# Single and Paired Changes in a Minibinder Against a HicB-Family Antitoxin

## Starting design and target surface

The target is a HicB-family antitoxin of a type II toxin-antitoxin system from *Companilactobacillus* sp.

Target sequence: MSANLNVKREHNLLIYPIIISKFTDDGEYFVATSPNIPGMVTQGDTMADAAYWSIDAISTMIEDEDYPKPVDPSNWELNDNQIIVYVPVDMSKWIQNNSHLVNETITIPEYINALAIENGIDVSQIATQALIKELGLE

The binder is a minibinder of 92 residues. Its first helix spans the early residues, a strongly acidic stretch follows, and two strands (around residues 55 and 70) lead into a last helix that begins near residue 74.

Starting binder sequence: MTLEEVLEQALLSFLEMIAEKLEDDEEDEEDEEERLFDAIKEAAIAKMEKTPNGMTKITLEIDGEPYPMAFPDEWADEIVELIEKLKEEAEE

Predicted structure:
Amino acid sequence: MSANLNVKREHNLLIYPIIISKFTDDGEYFVATSPNIPGMVTQGDTMADAAYWSIDAISTMIEDEDYPKPVDPSNWELNDNQIIVYVPVDMSKWIQNNSHLVNETITIPEYINALAIENGIDVSQIATQALIKELGLE
Amino acid sequence: MTLEEVLEQALLSFLEMIAEKLEDDEEDEEDEEERLFDAIKEAAIAKMEKTPNGMTKITLEIDGEPYPMAFPDEWADEIVELIEKLKEEAEE
């Protein structure tokens, strides 16, 4: 009934400022960096792509660390080819979608197992979706 | 500005941040350049991991502590070469 198991790793929705730089020296492309997340660099063919892919880059960068606090970028000095963009990073969803797989052993009634095999059912996928729902991680 | 110059600038900024974290509390003259060179010399690639989302996570170990970076897979080899280039330059 209730998914009151609050296994929330705190709803970690963070908004980080990034700098998108436009380059035209080999066709037009955009590069995303951030003084808030040193060591993160990504790119895109459009400004939107660079911002979009920066979410994955940030998530990858910080997934095993304490999450940096978003800073106020109002005093960042920008060149003429740069703008500030804010990107939402949902670390709870990132971890759920990018977690390592583990093997578990389950015990189920024999006739259910036989029917699952007969119908080509992927038990791991079913179990994962059921657990996600029960844990309230949707 | 070329892509290589952007990548090198990002890498140096990252290393400068690490060098500042490794600074002792002594109030000697702030020789930021020397601290940066020391961090570069000590940097070693501890691990490289491709992720399912097309990024490569490169973890540097400096003075026993891990410092992760993340770059698109297609730039990972270039980042490694830049690290090695910087280490050679810091040697002398």
């Amino acid at each position: 009934m209730s998914a009151n198991l609050n296994v929330k790793r705190e709803h970690n929705l963070l908004i980080y400022p990034i700098i998108i730089s436009k380059f035209t020296d080999d066709g037009e492309y955009f590069v995303a960096t951030s003084p808030n997340i040193p060591g993160m660099v990504t790119q895109g063919d459009t400004m939107a792509d660079a911002a979009y892919w920066s979410i994955d880059a940030i998530s990858t960068m910080i997934e095993d660390e304490d999450y940096p606090k978003p800073v106020d970028p109002s005093n960042w000095e920008l060149n003429d080819n740069q703008i500030i963009v804010y990107v939402p990073v949902d670390m709870s969803k990132w971890i759920q979608n990018n977690s390592h797989l583990v093997n578990e052993t389950i015990t189920i009634p024999e006739y259910i197992n036989a029917l699952a095999i007969e119908n080509g059912i992927d038990v791991s996928q079913i179990a994962t979706q059921a657990l996600i729902k029960e844990l309230g991680l949707e | 500005m070329t892509l290589e110059e952007v990548l090198e600038q990002a890498l140096l900024s990252f290393l400068e941040m690490i060098a500042e974290k490794l600074e002792d509390d002594e109030e000697d003259e702030e020789d930021e350049e020397e601290r940066l060179f020391d961090a570069i010399k000590e940097a070693a690639i501890a691990k490289m991991e491709k992720t399912p989302n097309g990024m490569t996570k490169i973890t540097l170990e400096i003075d026993g502590e891990p410092y992760p970076m993340a770059f698109p897979d297609e730039w990972a080899d270039e980042i490694v070469e830049l690290i090695e280039k910087l280490k050679e330059e810091a040697e002398e």

The target region discussed here has three parts. A helix carries W53, D56, A57, T60, M61 and E63. Neighbouring strands present S21, F23, Y29, V31, T33, T42 and Q43, and a loop runs through P38, G39, M40 and V41. The surface is therefore mixed: greasy patches lie beside polar groups and acidic side chains.

The starting design has no reliable placement on this surface, so no contact can be assigned to its residues with confidence. Structures and binding effects alike are computed by a prediction model, not measured in the laboratory. Each trial below is compared with the parent sequence, meaning the best design so far.

## P72I

The first trial replaces the proline at binder position 72, in the third strand, with isoleucine. P72I is predicted to bind more weakly than the starting design, which remains the parent sequence. Neither version is placed confidently, so contacts cannot explain the difference. The change swaps a compact, rigid ring for a bulkier branched side chain, but what either does at the surface stays open.

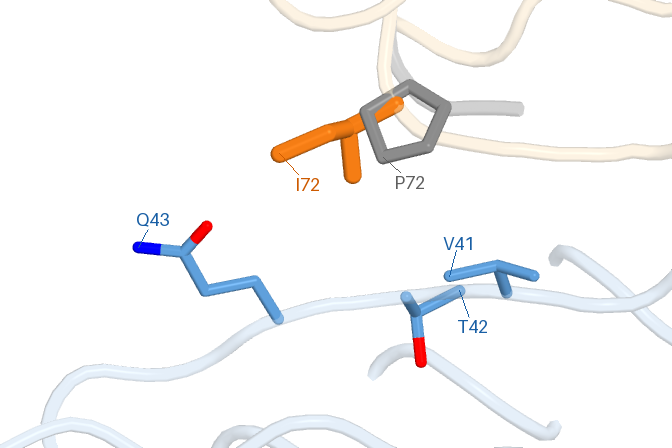
Close-up of P72I, with the old side chain in gray, the new one in orange and target residues V41, T42 and Q43 in blue. Each close-up shows one of several predicted models, with close polar atoms joined by dashes; some don't hold up in repeat predictions, and the text doesn't count them.

## A70V + W75Y

This trial pairs a strand change, A70V, with a change at the start of the last helix, W75Y. The modelled interface improves, and the double variant becomes the parent sequence. The binder now has a confident placement. V70 pairs backbone to backbone with target residues G39 and V41, while its side chain rests against A57 and M61. Y75 lies against V41 and hydrogen-bonds to Q43. Valine offers more hydrophobic surface than alanine, and tyrosine combines an aromatic ring with a polar hydroxyl, so both plausibly suit this mixed surface. Because the changes arrive together, the gain cannot be divided between them.

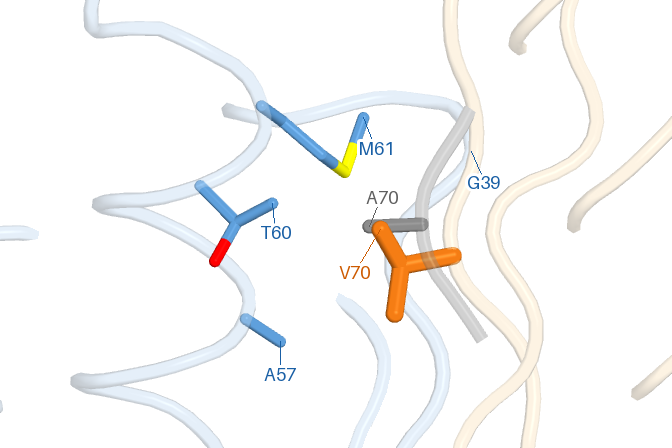
Close-up of A70V, with target residues G39, A57, T60 and M61.

## M55L + P66R

Here M55L, in the second strand, is combined with P66R, in the third. The pair is predicted to leave binding essentially unchanged, and the parent sequence stays as it was. M55 only grazes target residues T42, D56 and A57, whereas L55 sits firmly against D56 and A57. Position 66 has no lasting contact with the target as either proline or arginine. Elsewhere, K57 gains a salt bridge with D64 and P68 gains contact with E65, while M1 loses its contact with N79. These gains and losses may offset one another.

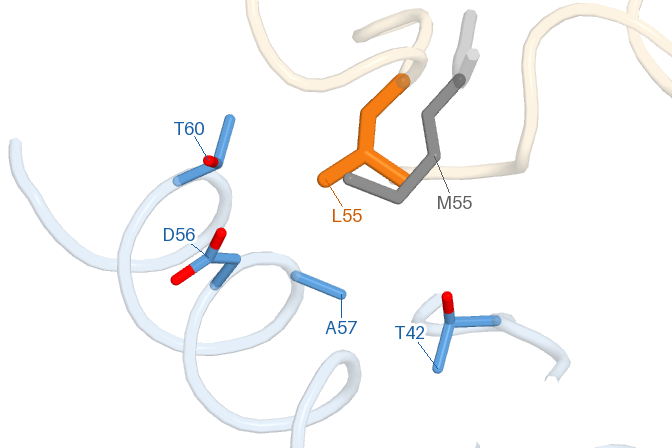
Close-up of M55L from the paired trial, with target residues T42, D56, A57 and T60.

## V6H + P68L

V6H alters the first helix and P68L the third strand. Together they are predicted to destabilize the complex severely, and neither is carried forward. In the parent sequence, V6 packs against F23 and P68 against M61, both hydrophobic target residues. With both changes present, the model no longer places the binder reliably, and these contacts cannot be assigned. Polar histidine is probably a poor replacement for valine beside F23, but the trial does not show how much of the damage comes from P68L.

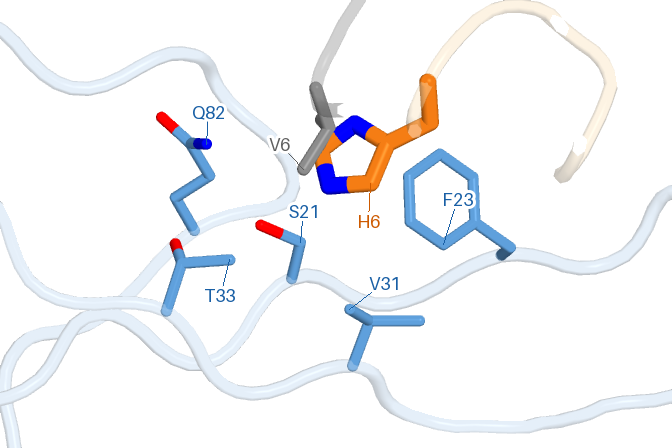
Close-up of V6H, with target residues S21, F23, V31, T33 and Q82.

## Y75I

This trial changes the tyrosine at position 75 to isoleucine. Y75I is predicted to bind more weakly, and Y75 is retained. I75 still packs against V41, but the hydrogen bond from Y75 to Q43 disappears, as does the neighbouring one from E74 to Q43. Isoleucine has no polar group in its side chain, so the loss of polar contact with Q43 is a likely reason for the decline. Hydrophobic contact with V41 alone does not appear to be enough here.

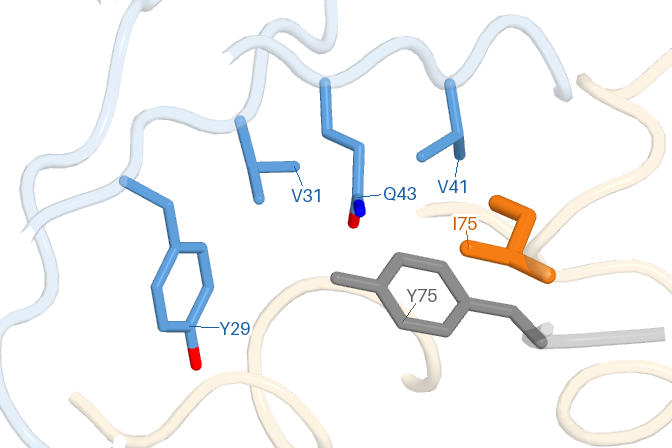
Close-up of Y75I, with target residues Y29, V31, V41 and Q43.

## N53K

N53K places a positively charged side chain in the loop before the second strand. The modelled interface holds steady, and the parent sequence keeps N53. Asparagine packs against W53 of the target and hydrogen-bonds to D56. Lysine keeps the contact with W53, adds packing against D56 and replaces the hydrogen bond with a salt bridge. One polar link to an acidic residue has been exchanged for another, which may be why the prediction hardly moves.

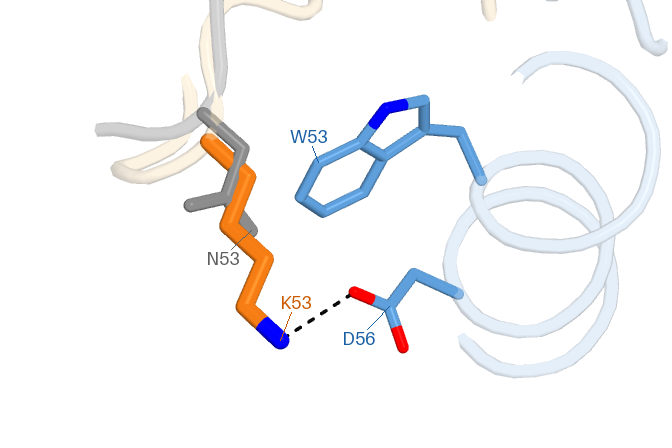
Close-up of N53K, with target residues W53 and D56.

## M55L alone

The leucine change at position 55 is now tested without P66R. Again, no clear change in binding is predicted, and M55 remains in the parent sequence. L55 makes closer contact with D56 and A57 than M55 does. L3 also gains contact with Y29, K57 forms a salt bridge with D64, and P68 touches E65. Even so, these additions bring no predicted benefit, and the contacts do not show why. Methionine and leucine are both hydrophobic and similar in size, so this position may simply accept either.

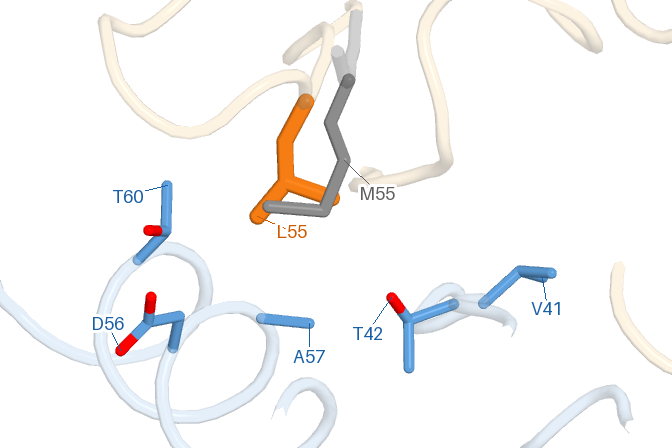
Close-up of M55L as a single change, with target residues V41, T42, D56, A57 and T60.

## L3G + P72G

Two side chains are removed in this trial: L3G in the first helix and P72G in the third strand. The double variant is predicted to bind more weakly and is not carried forward. L3 loses its packing against F23, and G3 merely brushes D25. P72 had contacted V41, T42 and Q43, but G72 holds no lasting contact. The whole binder also shifts: M55 gains contact with W53, while M1 loses N79 and L7 loses V41. Glycine has no side chain with which to fill these contacts, a plausible cause of the weakening, though the separate contributions remain unknown.

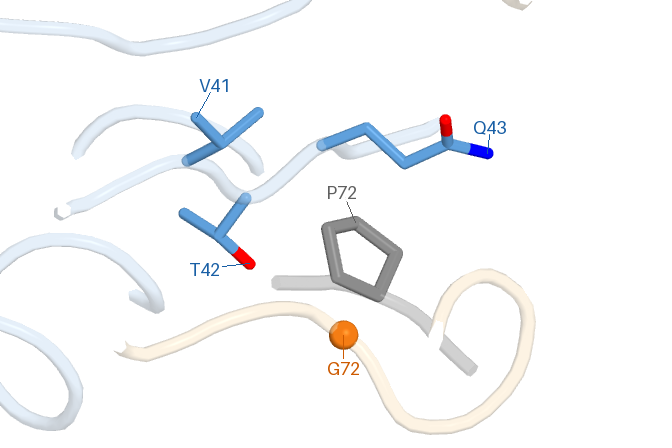
Close-up of P72G, with target residues V41, T42 and Q43.

## V6L

V6L lengthens a hydrophobic side chain in the first helix. The change is predicted to stabilize the complex, and L6 enters the parent sequence. V6 packs against F23 alone, whereas L6 reaches F23, V31 and T33. Leucine's greater length probably allows this broader contact while keeping the hydrophobic character that suits F23 and V31. The contact between M1 and N79 is lost, but the overall prediction still favors leucine.

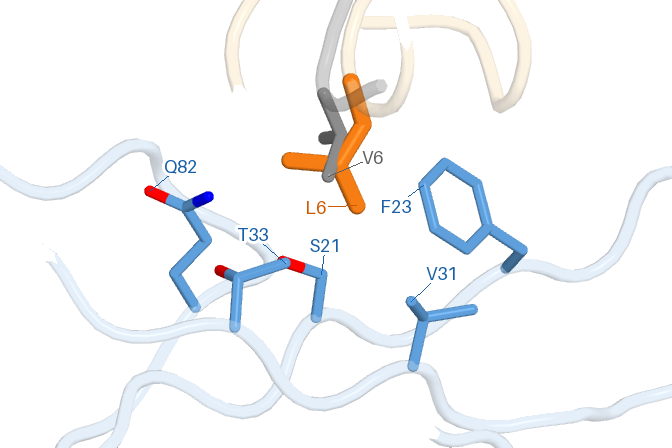
Close-up of V6L, with target residues S21, F23, V31 and T33, plus nearby Q82.

## A10I + S13K

A10I and S13K both enlarge side chains in the first helix. Together they cause the modelled interface to deteriorate, so A10 and S13 are kept. A10 lies lightly against T33, G39 and V41; I10 packs more firmly, but only against T33. S13 has a light contact with P38, which K13 does not maintain. The added bulk may fit poorly where the helix runs close to the target, but the trial cannot say which change is responsible.

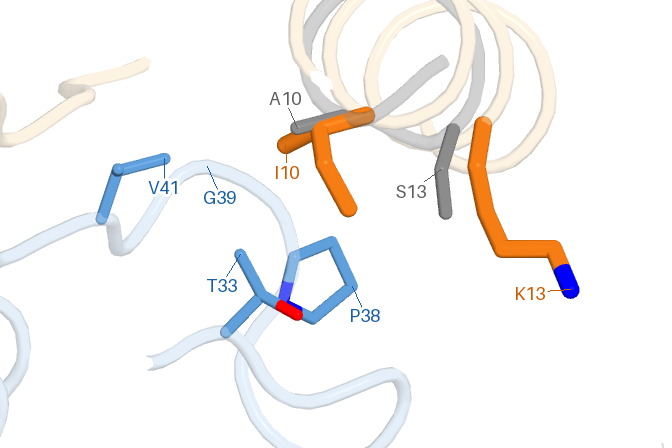
Close-up of A10I and S13K, with target residues T33, P38, G39 and V41.

## S13A

Position 13 is tested again, this time with alanine alone. S13A is predicted to bind about as well as the parent sequence, which is left unaltered. Serine and alanine make the same light contact with P38. They are similar in size and differ mainly in the serine hydroxyl, so that polar group probably contributes little here.

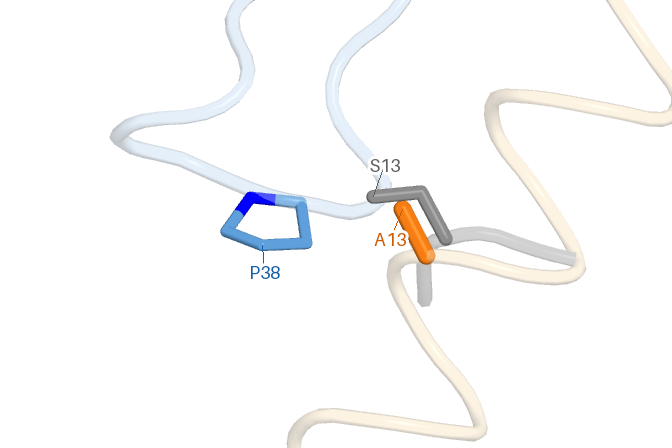
Close-up of S13A, with target residue P38.

## L7D + K57Q

L7D puts a negative charge in the first helix, and K57Q removes a positive one from the second strand. The combination is predicted to weaken binding drastically, and the parent sequence is retained. L7 had packed against V41, while K57 had light contact with T60 and E63. Afterwards, neither position has a dependable placement. Aspartate is charged where leucine met a hydrophobic residue, and glutamine cannot offer lysine's charge to E63. Either loss could matter, and this pair does not separate them.

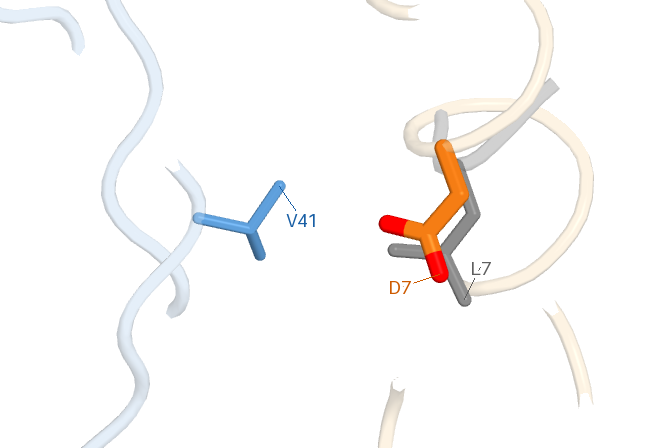
Close-up of L7D laid onto the earlier design's pose, with target residue V41.

## P72A

P72A trims the proline at position 72 to a smaller side chain. The prediction is nearly level with the parent sequence, and P72 stays. Proline packs against V41 and T42. Alanine gives up that packing, but its backbone forms a hydrogen bond with the backbone of V41. This new link plausibly compensates for the lost side-chain contact.

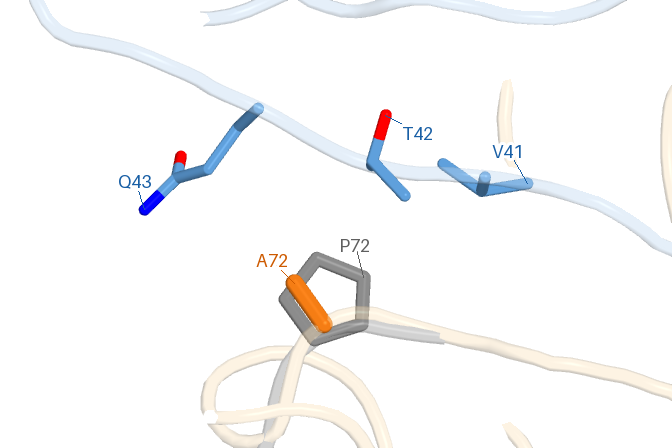
Close-up of P72A, with target residues V41, T42 and Q43.

## P72L

Leucine now takes the place of proline at position 72. P72L is predicted to destabilize the complex strongly and is rejected. The contacts of P72 with V41 and T42 are replaced by no reliable placement at all. Leucine is hydrophobic, so polarity is not the obvious problem; its larger, more flexible side chain may be hard to accommodate. That reading agrees with the weaker prediction for P72I and the tolerance of P72A, although P72I was tested in the unplaced starting design.

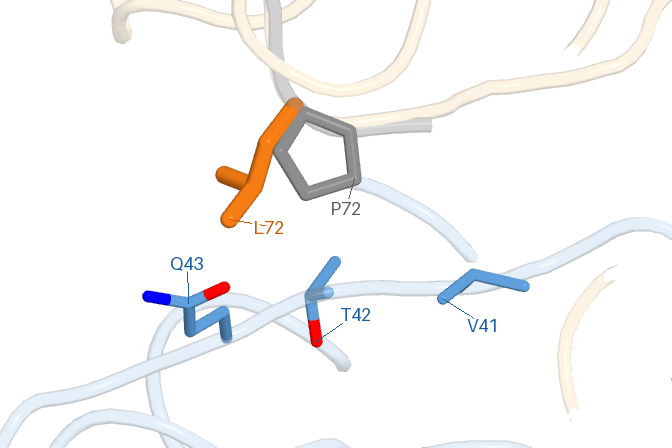
Close-up of P72L, with target residues V41, T42 and Q43.

## K57M

K57M replaces a charged side chain with an uncharged one of comparable length. It is predicted to bind far more weakly, so K57 is kept. Lysine lies lightly against T60 and E63, but the methionine variant has no confident placement. Losing a positive charge near acidic E63 is a reasonable explanation, since methionine offers length without charge.

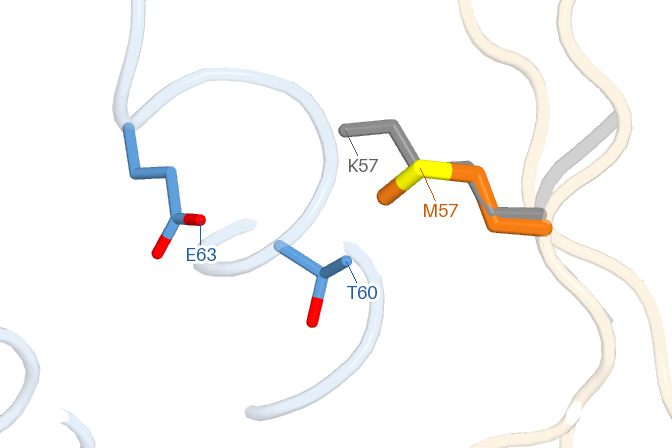
Close-up of K57M, with target residues T60 and E63.

## K57R

Arginine preserves the positive charge at position 57. Nevertheless, K57R is predicted to weaken binding, and lysine again remains. R57 forms a salt bridge with E63, where K57 had only light contact with E63 and T60. Charge alone is therefore not sufficient in the model. Arginine's larger head group may fit less well, but the listed contacts do not establish this.

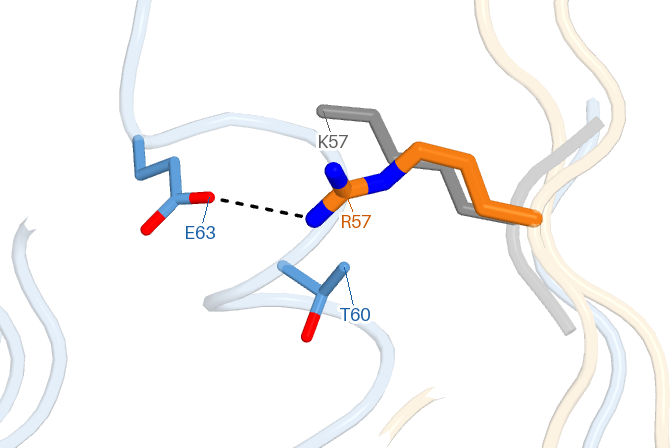
Close-up of K57R, with target residues T60 and E63.

## E74Q

E74Q removes a negative charge at the start of the last helix while nearly preserving side-chain size. The modelled interface improves, and Q74 joins the parent sequence. Locally, the hydrogen bond from E74 to Q43 gives way to a light touch from Q74, so the contact at this position does not explain the gain. Elsewhere, K21 forms a salt bridge with E65, M55 packs against T42, and K57 hydrogen-bonds to the backbone of T60. In exchange, L7 loses V41, M55 loses D56, and V70 loses T60. The new polar contacts may outweigh these losses, but how the change at position 74 brings them about is unclear.

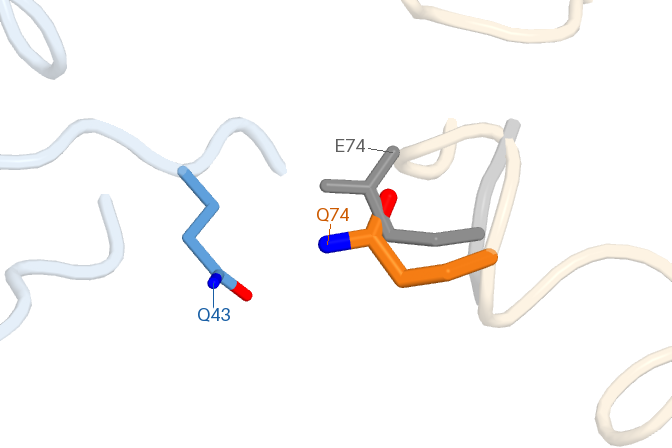
Close-up of E74Q, with target residue Q43.

## The final design

The best design overall is the parent sequence after E74Q. It combines V6L, A70V, E74Q and W75Y, and is predicted to bind far more tightly than the starting design, with a confident placement.

Final binder sequence: MTLEELLEQALLSFLEMIAEKLEDDEEDEEDEEERLFDAIKEAAIAKMEKTPNGMTKITLEIDGEPYPMVFPDQYADEIVELIEKLKEEAEE

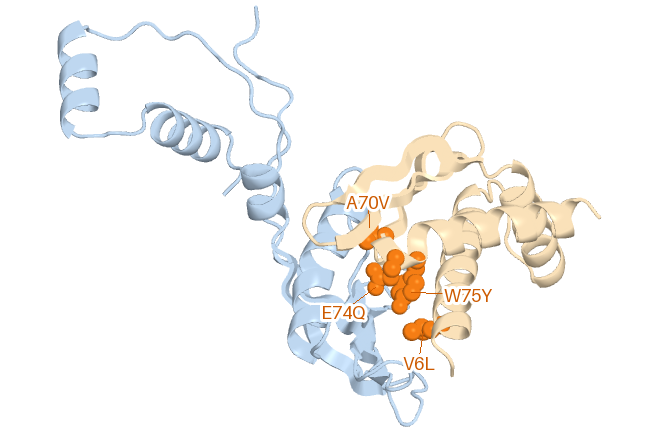
The whole final complex, with the target in pale blue, the binder in pale orange and the side chains that differ from the start shown as orange spheres.

## What this target wants from a binder

The predictions favor a hydrophobic first helix. L3 meets F23 and Y29, L6 meets F23, V31 and T33, and F14 and M17 cover the loop at P38 and G39. At position 6, leucine is favored over valine; histidine fares badly, though only alongside P68L. Small residues suit positions 10 and 13: alanine and serine are equivalent at 13, while enlarging both positions together is unfavorable.

In the second strand, lysine at position 57 is favored over every replacement tried. In the final model it contacts T60 and forms a salt bridge with E63. Arginine's weaker result suggests that shape matters as well as charge. Position 55 accepts methionine or leucine, and position 53 accepts asparagine or lysine facing D56.

The third strand supplies backbone pairing with G39 and V41 through V70, whose side chain also covers A57 and M61. At position 72, the predictions favor compact proline or alanine and disfavor bulky isoleucine or leucine. Glycine is also unfavorable there, but was tried only with L3G.

At the last helix, tyrosine at position 75 is favored over isoleucine, consistent with a need for both packing and a polar link to Q43. Glutamine is favored over glutamate at position 74, for reasons the contacts leave unsettled. Overall, the predictions favor hydrophobic side chains against F23, V31 and V41, a well-fitted positive charge near E63, and restraint in side-chain size beside the loop. Whether any of these designs binds in reality remains unknown.